Designing a minibinder against a GHKL domain-containing protein

The target is a GHKL domain-containing protein from Bacillota. The site combines a helical face, neighbouring strands and the loops around them, offering both hydrophobic and polar surface.

Target sequence: MEAQNKGIGISVEIDEPVRDLFIEVLDFITFLSILCDNAIEASLESEDPQLTLAMLQETNSLILIVENSTKAEKIDLARIFEKDYSSKGEGRGLGLYKIQQLLEKYPKTTVSTKSSNYRFTQSLTFWKE

Starting binder, a 63-residue minibinder: MEEFDLDEPPSIEELEEIGEKDINEFIRMFIKGYIKAKLNGSDEEKEKYKEAGARILEKLKKR

Backbone model:
Amino acid sequence: MEAQNKGIGISVEIDEPVRDLFIEVLDFITFLSILCDNAIEASLESEDPQLTLAMLQETNSLILIVENSTKAEKIDLARIFEKDYSSKGEGRGLGLYKIQQLLEKYPKTTVSTKSSNYRFTQSLTFWKE
Amino acid sequence: MEEFDLDEPPSIEELEEIGEKDINEFIRMFIKGYIKAKLNGSDEEKEKYKEAGARILEKLKKR
Repeated sequence: MEAQNKGIGISVEIDEPVRDLFIEVLDFITFLSILCDNAIEASLESEDPQLTLAMLQETNSLILIVENSTKAEKIDLARIFEKDYSSKGEGRGLGLYKIQQLLEKYPKTTVSTKSSNYRFTQSLTFWKE
Repeated sequence: MEEFDLDEPPSIEELEEIGEKDINEFIRMFIKGYIKAKLNGSDEEKEKYKEAGARILEKLKKR
């Protein structure tokens, strides 16, 4: 009997049509792909891999939320940035260097990061102007 | 019981057809295909989905 029949529990919650990204499309895809890569890699280390993506379109903003299960109850956020910045180089690791470059291009973008209770959540808000 | 079937990710052509009709469903299918490519360890497939996604979303932005 194979123990690999479980996949990643994936939930995508987008209640309203996404119309305005407020940033360039290629940059949005880059944010999304890096967040997904990181979430997948971390979730696979947990006992019950889970990934949730949510998008909330507002008049002057778009909120992108990516949440994943983690092996540890709480992740040291400073160590995550050090790991990607110091160990992998050109964005093959966690991609945090590339995210930092994009945030410099979009300085109004707000980032919220939380880690507790075996869950890691990143929220990015892209603003009109 | 498994809630997701990642054995049949959408083709690029399917993504394009969905994207012309329903951006939210496009995003869901894009994420499904990207996740499958990541799980297979295929950087080539991941790049294909990223390139297609950018192209499709750019078309929608112009509407």

All structures and binding changes here are computed by a model, and none is measured. Each round mutates the parent, the best binder so far, and is compared with it.

1. Problem: If I35F, K50I and E58F were adopted, would they be worth keeping for binding? Solution: No, predicted binding declines. In helix 2, binder Phe35 keeps the old contacts with target Ile10 and Ile40 and adds Cys36 and Leu51. In helix 3, Ile50 holds target Ile29 but loses Ser33, while Phe58, like the glutamate, only grazes target Val25. The ring at 35 may be too bulky, or the lost contact may matter. The parent stays.

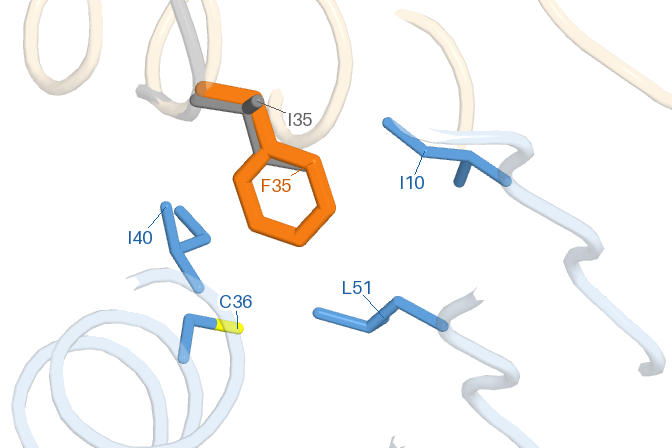
I35F among target Ile10, Cys36, Ile40 and Leu51, with the old side chain gray, the new one orange and target residues blue. The close-ups each come from a single predicted structure, whose polar contacts are dashed; the description keeps to bonds found in a majority of the models.

2. Problem: Determine whether binding rises after N24S, I31T and G53V. Solution: No, it is predicted to fall. Binder Asn24 hydrogen-bonds to the target backbone at Ile14, Glu16 and Val18; the shorter serine reaches only Val18. Thr31 gives up isoleucine's packing against target Val12 and Leu53. Val53 gains contact with target Ile29, but that probably cannot repay the losses in helix 2. All are discarded.

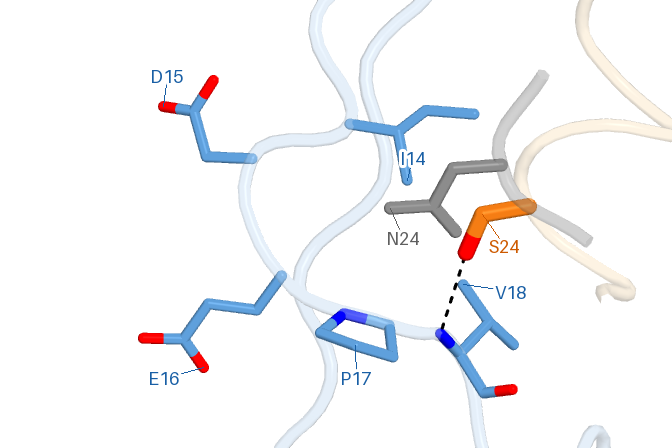
N24S beside target residues Ile14 through Val18.

3. Problem: Do I31M, L39Y and L57M hurt binding? Solution: Yes, according to the prediction. Binder Met31 keeps target Leu53 but trades Val12 for Cys36. Tyr39 settles against target Leu44, and Met57 meets the same target Val25, Phe28 and Ile29 as leucine. Flexible methionines may cost more to hold in place, though the contacts offer no clear explanation. The parent stays.

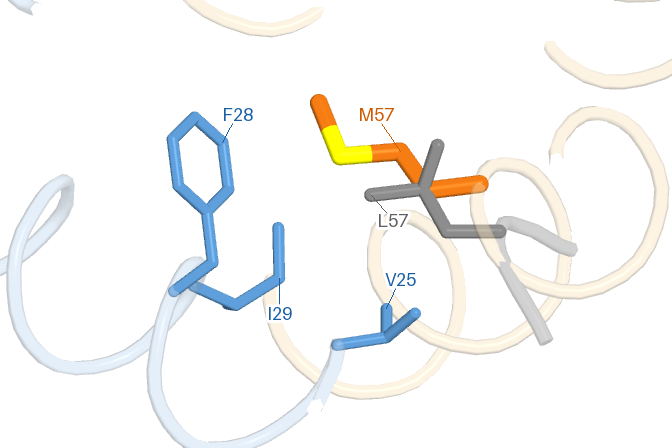
L57M against target Val25, Phe28 and Ile29.

4. Problem: What's the binding outcome of K38R? Solution: No meaningful shift is predicted. Binder Lys38 already forms a salt bridge with target Glu41. Arginine adds one with Asp37 and stays against Ile40, but packs less against the two acids. Exposed salt bridges compete with water, which may explain the lack of gain. Lysine stays.

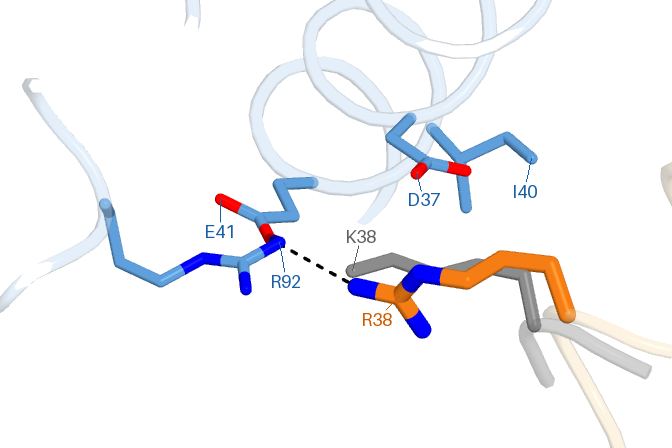
K38R with target Asp37, Ile40, Glu41 and Arg92.

5. Problem: Do N24F, G53F and K61N disrupt association with the target? Solution: Yes, modelled association is disrupted. Binder Phe24 lies along target Ile14, Asp15 and Glu16, but its ring cannot make asparagine's hydrogen bonds, a likely cost. Phe53 meets target Ile29, Asn61 only brushes Val25, and binder Ile31 slips off target Val12. None is kept.

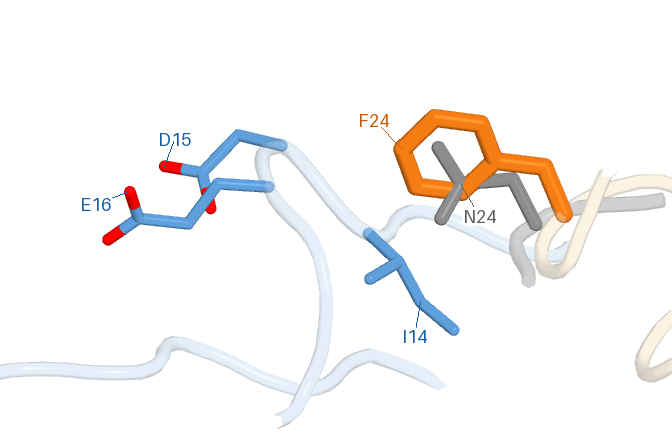
N24F near target Ile14, Asp15 and Glu16, with the old binder laid onto the new pose.

6. Problem: Would E2D, K46N and A54Q be worth adopting? Solution: No, computed binding declines. Binder Asn46 loses lysine's salt bridge to target Asp37, and binder Lys38 packs less against Glu41. Asp2 merely skims the target strand, while Gln54 puts a polar side chain against target Leu26. Either the lost charge pair or that mismatch could be responsible. The parent stays.

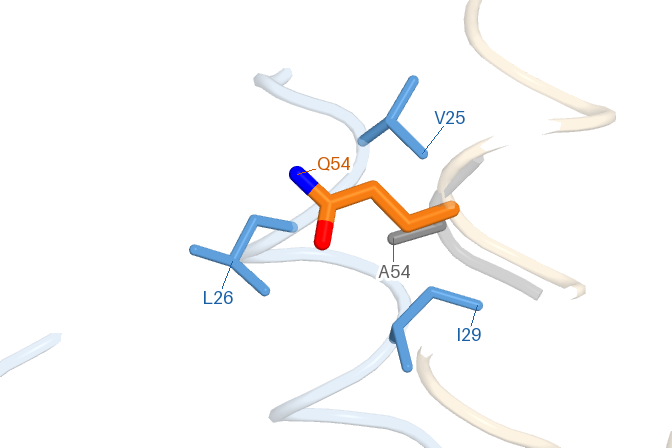
A54Q facing target Val25, Leu26 and Ile29.

7. Problem: Determine whether binding rises after E2K and E58L. Solution: No, it stays flat in the model. Binder Lys2 makes only glancing contact with target Ile10, and Leu58 firms up a faint contact with target Val25. These additions are apparently too peripheral to matter, and neither is carried forward.

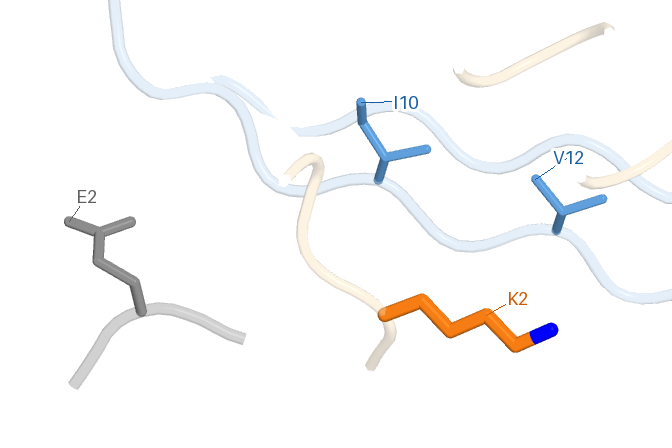
E2K near target Ile10 and Val12, with the old binder laid onto the new pose.

8. Problem: Do F4L and E58R hurt binding? Solution: No, they are predicted to help. Binder Phe4 simply rests on target Ile10; leucine touches both Ile10 and Val12 and forms a backbone hydrogen bond with Ile10. Binder Glu2 also pairs its backbone with Val12, suggesting that the smaller side chain lets the N-terminal loop lie along the target strand. Arg58, whose long stem can cover hydrophobic surface, reaches target Val25 and Leu26. Either mutation may contribute, and both enter the new parent.

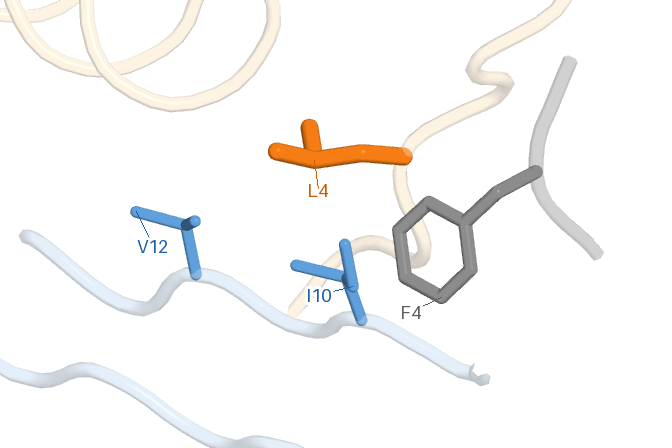
F4L against target Ile10 and Val12, with the old binder laid onto the new pose.

9. Problem: What's the binding outcome of K36N? Solution: The model shows no meaningful shift. Binder Lys36 is only loosely near target Asn5, and asparagine is just as loosely near Ala3. Elsewhere, binder Phe30 gains target Ile29 while binder Met1 leaves Ser11. Position 36 seems marginal to the interface, and lysine stays.

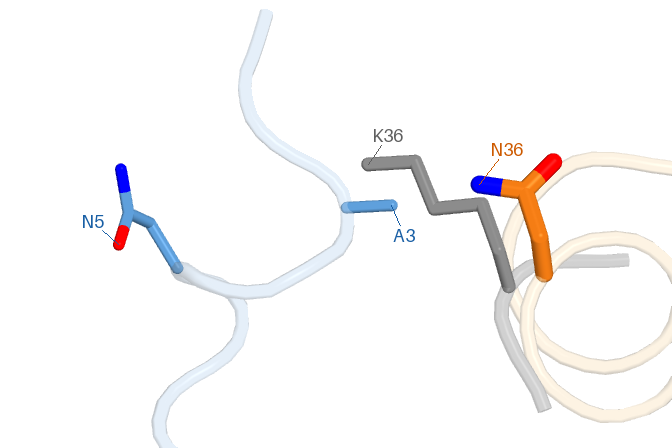
K36N near target Ala3 and Asn5.

10. Problem: Do L4E, Y34L and L39A disrupt association? Solution: Yes, predicted association weakens. Binder Glu4 loses leucine's hold on the target strand. Leu34 loses tyrosine's packing against target Ser33, Cys36 and Asp37, along with its hydrogen bond to Asp37, and Ala39 has no stable contact. The pose shifts, and binder residues 1, 2 and 6 also lose their strand contacts. Removing anchors at both 4 and 34 probably explains the decline. All are discarded.

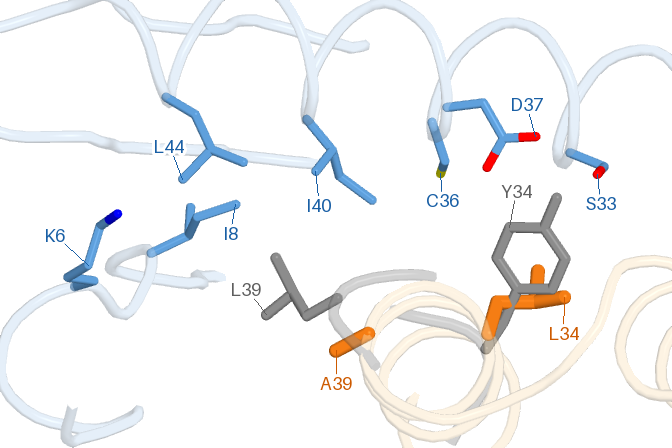
Y34L and L39A with target residues including Ser33, Cys36, Asp37, Ile40 and Leu44.

11. Problem: If K61L were adopted, would it be worth keeping? Solution: Yes, predicted binding improves. Binder Lys61, near the end of helix 3, only skirts target Ile23 and Val25. Leucine nestles against target Val18, Arg19 and Leu21, probably burying hydrophobic surface that lysine, or round 5's asparagine, leaves uncovered. Target Ile29 meanwhile gains binder Phe30 and loses binder Leu57. As the sole mutation, K61L earns the credit and joins the parent.

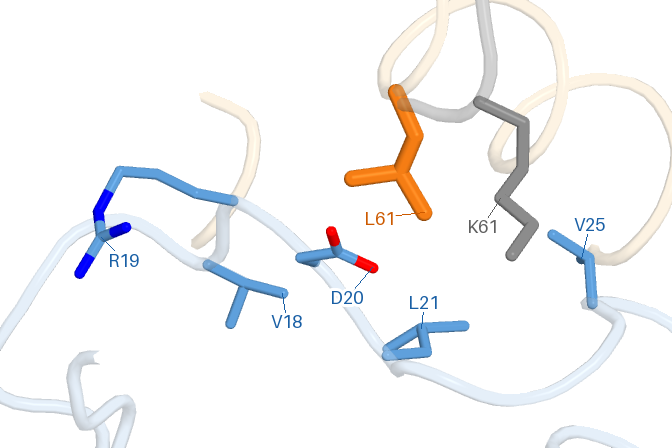
K61L by target Val18, Arg19 and Leu21, with the old binder laid onto the new pose.

12. Problem: Determine whether binding rises after K38H, N40D and A54V. Solution: Yes, it rises in the model. Binder His38 replaces the salt bridge with hydrogen bonds to target Asp37 and Glu41, while still packing against them and Ile40. Val54 extends alanine's contact with target Leu26 to Val25 and Ile29, a good match for a hydrophobic patch. Binder position 40 has no lasting contact before or after. His38 and Val54 are the likelier contributors, and all three carry forward.

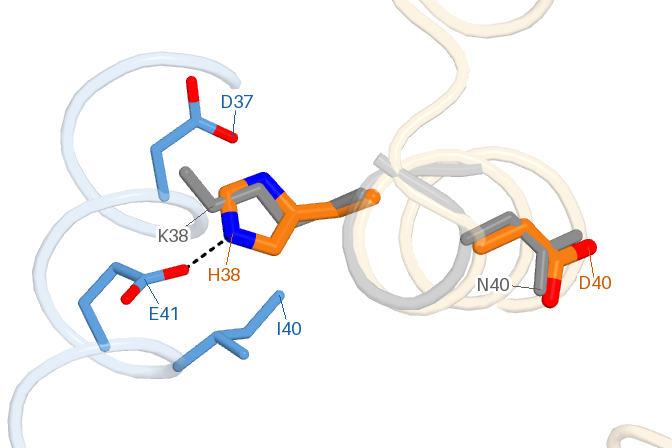
K38H and N40D with target Asp37, Ile40 and Glu41.

13. Problem: Do E3A and N24K hurt binding? Solution: Yes, they hurt computed binding. Binder position 3 only brushes the target strand either way. Lys24 keeps target Ile14 but loses Pro17 and the hydrogen bonds to the Glu16 and Val18 backbone. Binder Ile27, Ile31 and Leu61 also shed contacts, though Ile23 and Ile31 find others. Asparagine's compact amide again seems to suit this target loop, and the parent stays.

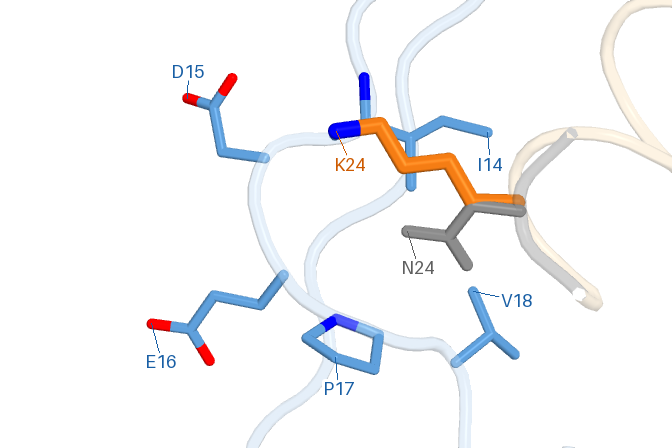
N24K beside target residues Ile14 through Val18.

14. Problem: What's the binding outcome of E2V, D7N and I31L? Solution: A predicted improvement. Binder Leu31 keeps target Val12 and Leu53, a pairing that threonine and methionine did not preserve, and adds Leu32. Val2, a strand-friendly residue, pairs its backbone with target Val12, where Glu2 has no steady hold in this parent. Asn7 newly meets target Gln4, and binder Leu4 and Leu6 gain backbone hydrogen bonds to Asn5, although binder Tyr34 leaves Cys36. The helix, the loop or both may account for the gain, and all three mutations are kept.

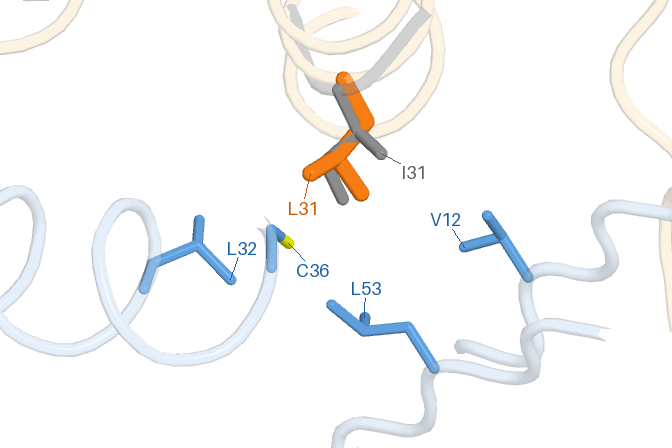
I31L among target Val12, Leu32, Cys36 and Leu53.

15. Problem: Do Y34H, G53L and V54W disrupt association? Solution: Yes, severely, in the prediction. Binder His34 keeps the hydrogen bond to target Asp37 but loses tyrosine's packing. Leu53 meets target Ile29, and Trp54 touches the same residues as valine, so the added bulk may crowd helix 3 against the target. Binder Leu4 and Leu6 also lose their bonds to target Asn5. The parent stays.

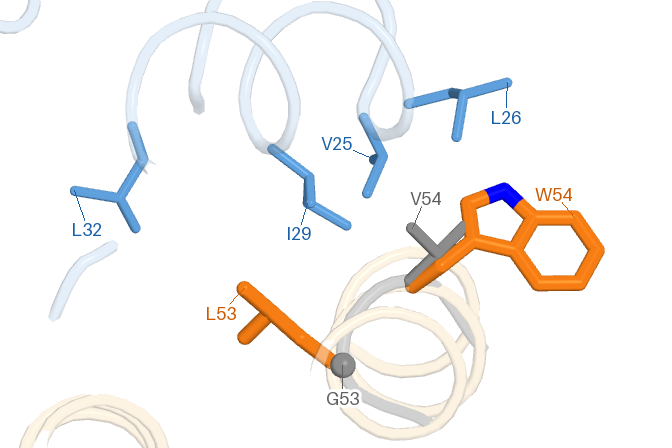
V54W and G53L facing target Val25, Leu26, Ile29 and Leu32.

16. Problem: Would L6V, N24H and V54E be worth adopting? Solution: No, predicted binding declines sharply. Binder Val6 loses target Asn5 and hardly reaches Ile10. His24 keeps the hydrogen bond to target Glu16 but not to Val18. Glu54 puts a charge against target Leu26 and abandons Val25 and Ile29. Binder Leu4, Ile27 and Phe30 lose contacts too, so the damage probably has several sources. None is kept.

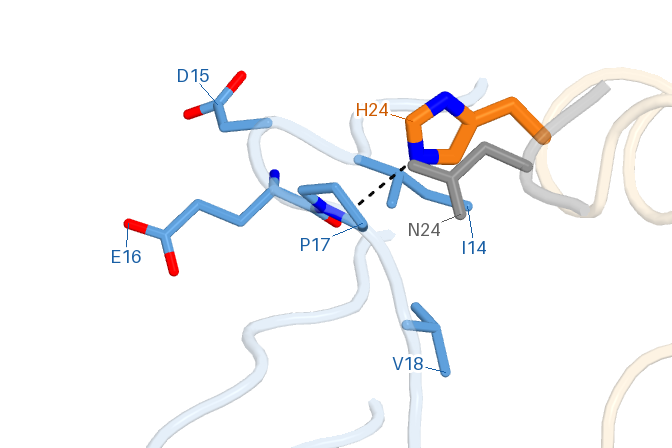
N24H beside target residues Ile14 through Val18.

17. Problem: Determine whether binding rises after K50R. Solution: No, it is predicted to stay flat. Binder Arg50 keeps lysine's contact with target Ile29 and hydrogen-bonds to Thr30 and Ser33, while binder Leu4 loses its bond to target Asn5. The changes may cancel, or the new bonds may be little better than those with water. Lysine stays.

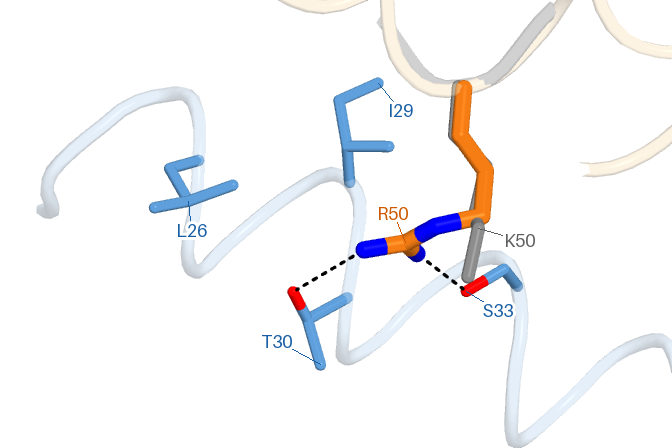
K50R with target Leu26, Ile29, Thr30 and Ser33.

The best design is the one from round 14, carrying E2V, F4L, D7N, I31L, K38H, N40D, A54V, E58R and K61L. It is predicted to bind far better than the start, with a confidently modelled interface.

Final binder: MVELDLNEPPSIEELEEIGEKDINEFIRMFLKGYIKAHLDGSDEEKEKYKEAGVRILRKLLKR

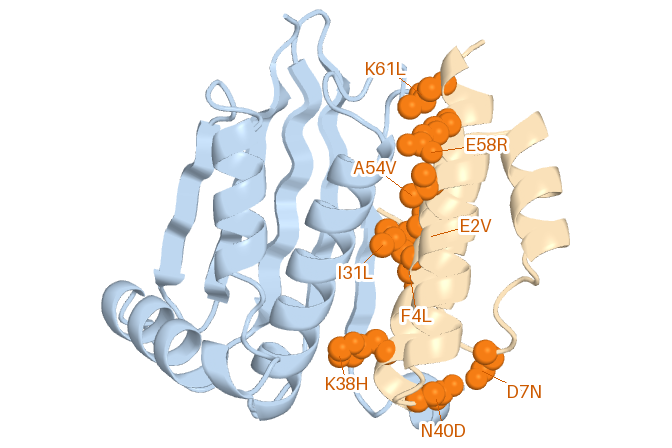
The final complex, with the target pale blue, the binder pale orange and side chains that differ from the start as orange spheres.

What does this target want from a binder? The predictions favor hydrophobic side chains of moderate size. Binder Leu4 and Leu6 lie against target Ile10, while backbone bonds from Val2 and Leu4 pair the loop with the target strand. In helix 2, Ile27, Phe30, Leu31 and Ile35 cover the hydrophobic surface of the target's strands and helix. In helix 3, Val54 and Leu57 cover the patch around target Val25, and Leu61, the only gain traced to a single mutation, reaches target Leu21.

The predictions also favor well-placed polar groups: binder Asn24 for the target backbone at Glu16 and Val18, and Tyr34, His38 and Lys46 for the acidic patch of target Asp37 and Glu41. Arginine in place of lysine at binder 38 or 50 brings no predicted benefit.

They disfavor designs that replace binder Asn24 or Tyr34, enlarge Gly53, or put a polar or very bulky residue at 54, an acid at 4, or threonine or methionine at 31. Each of those changes comes with other mutations, so its individual cost remains an inference.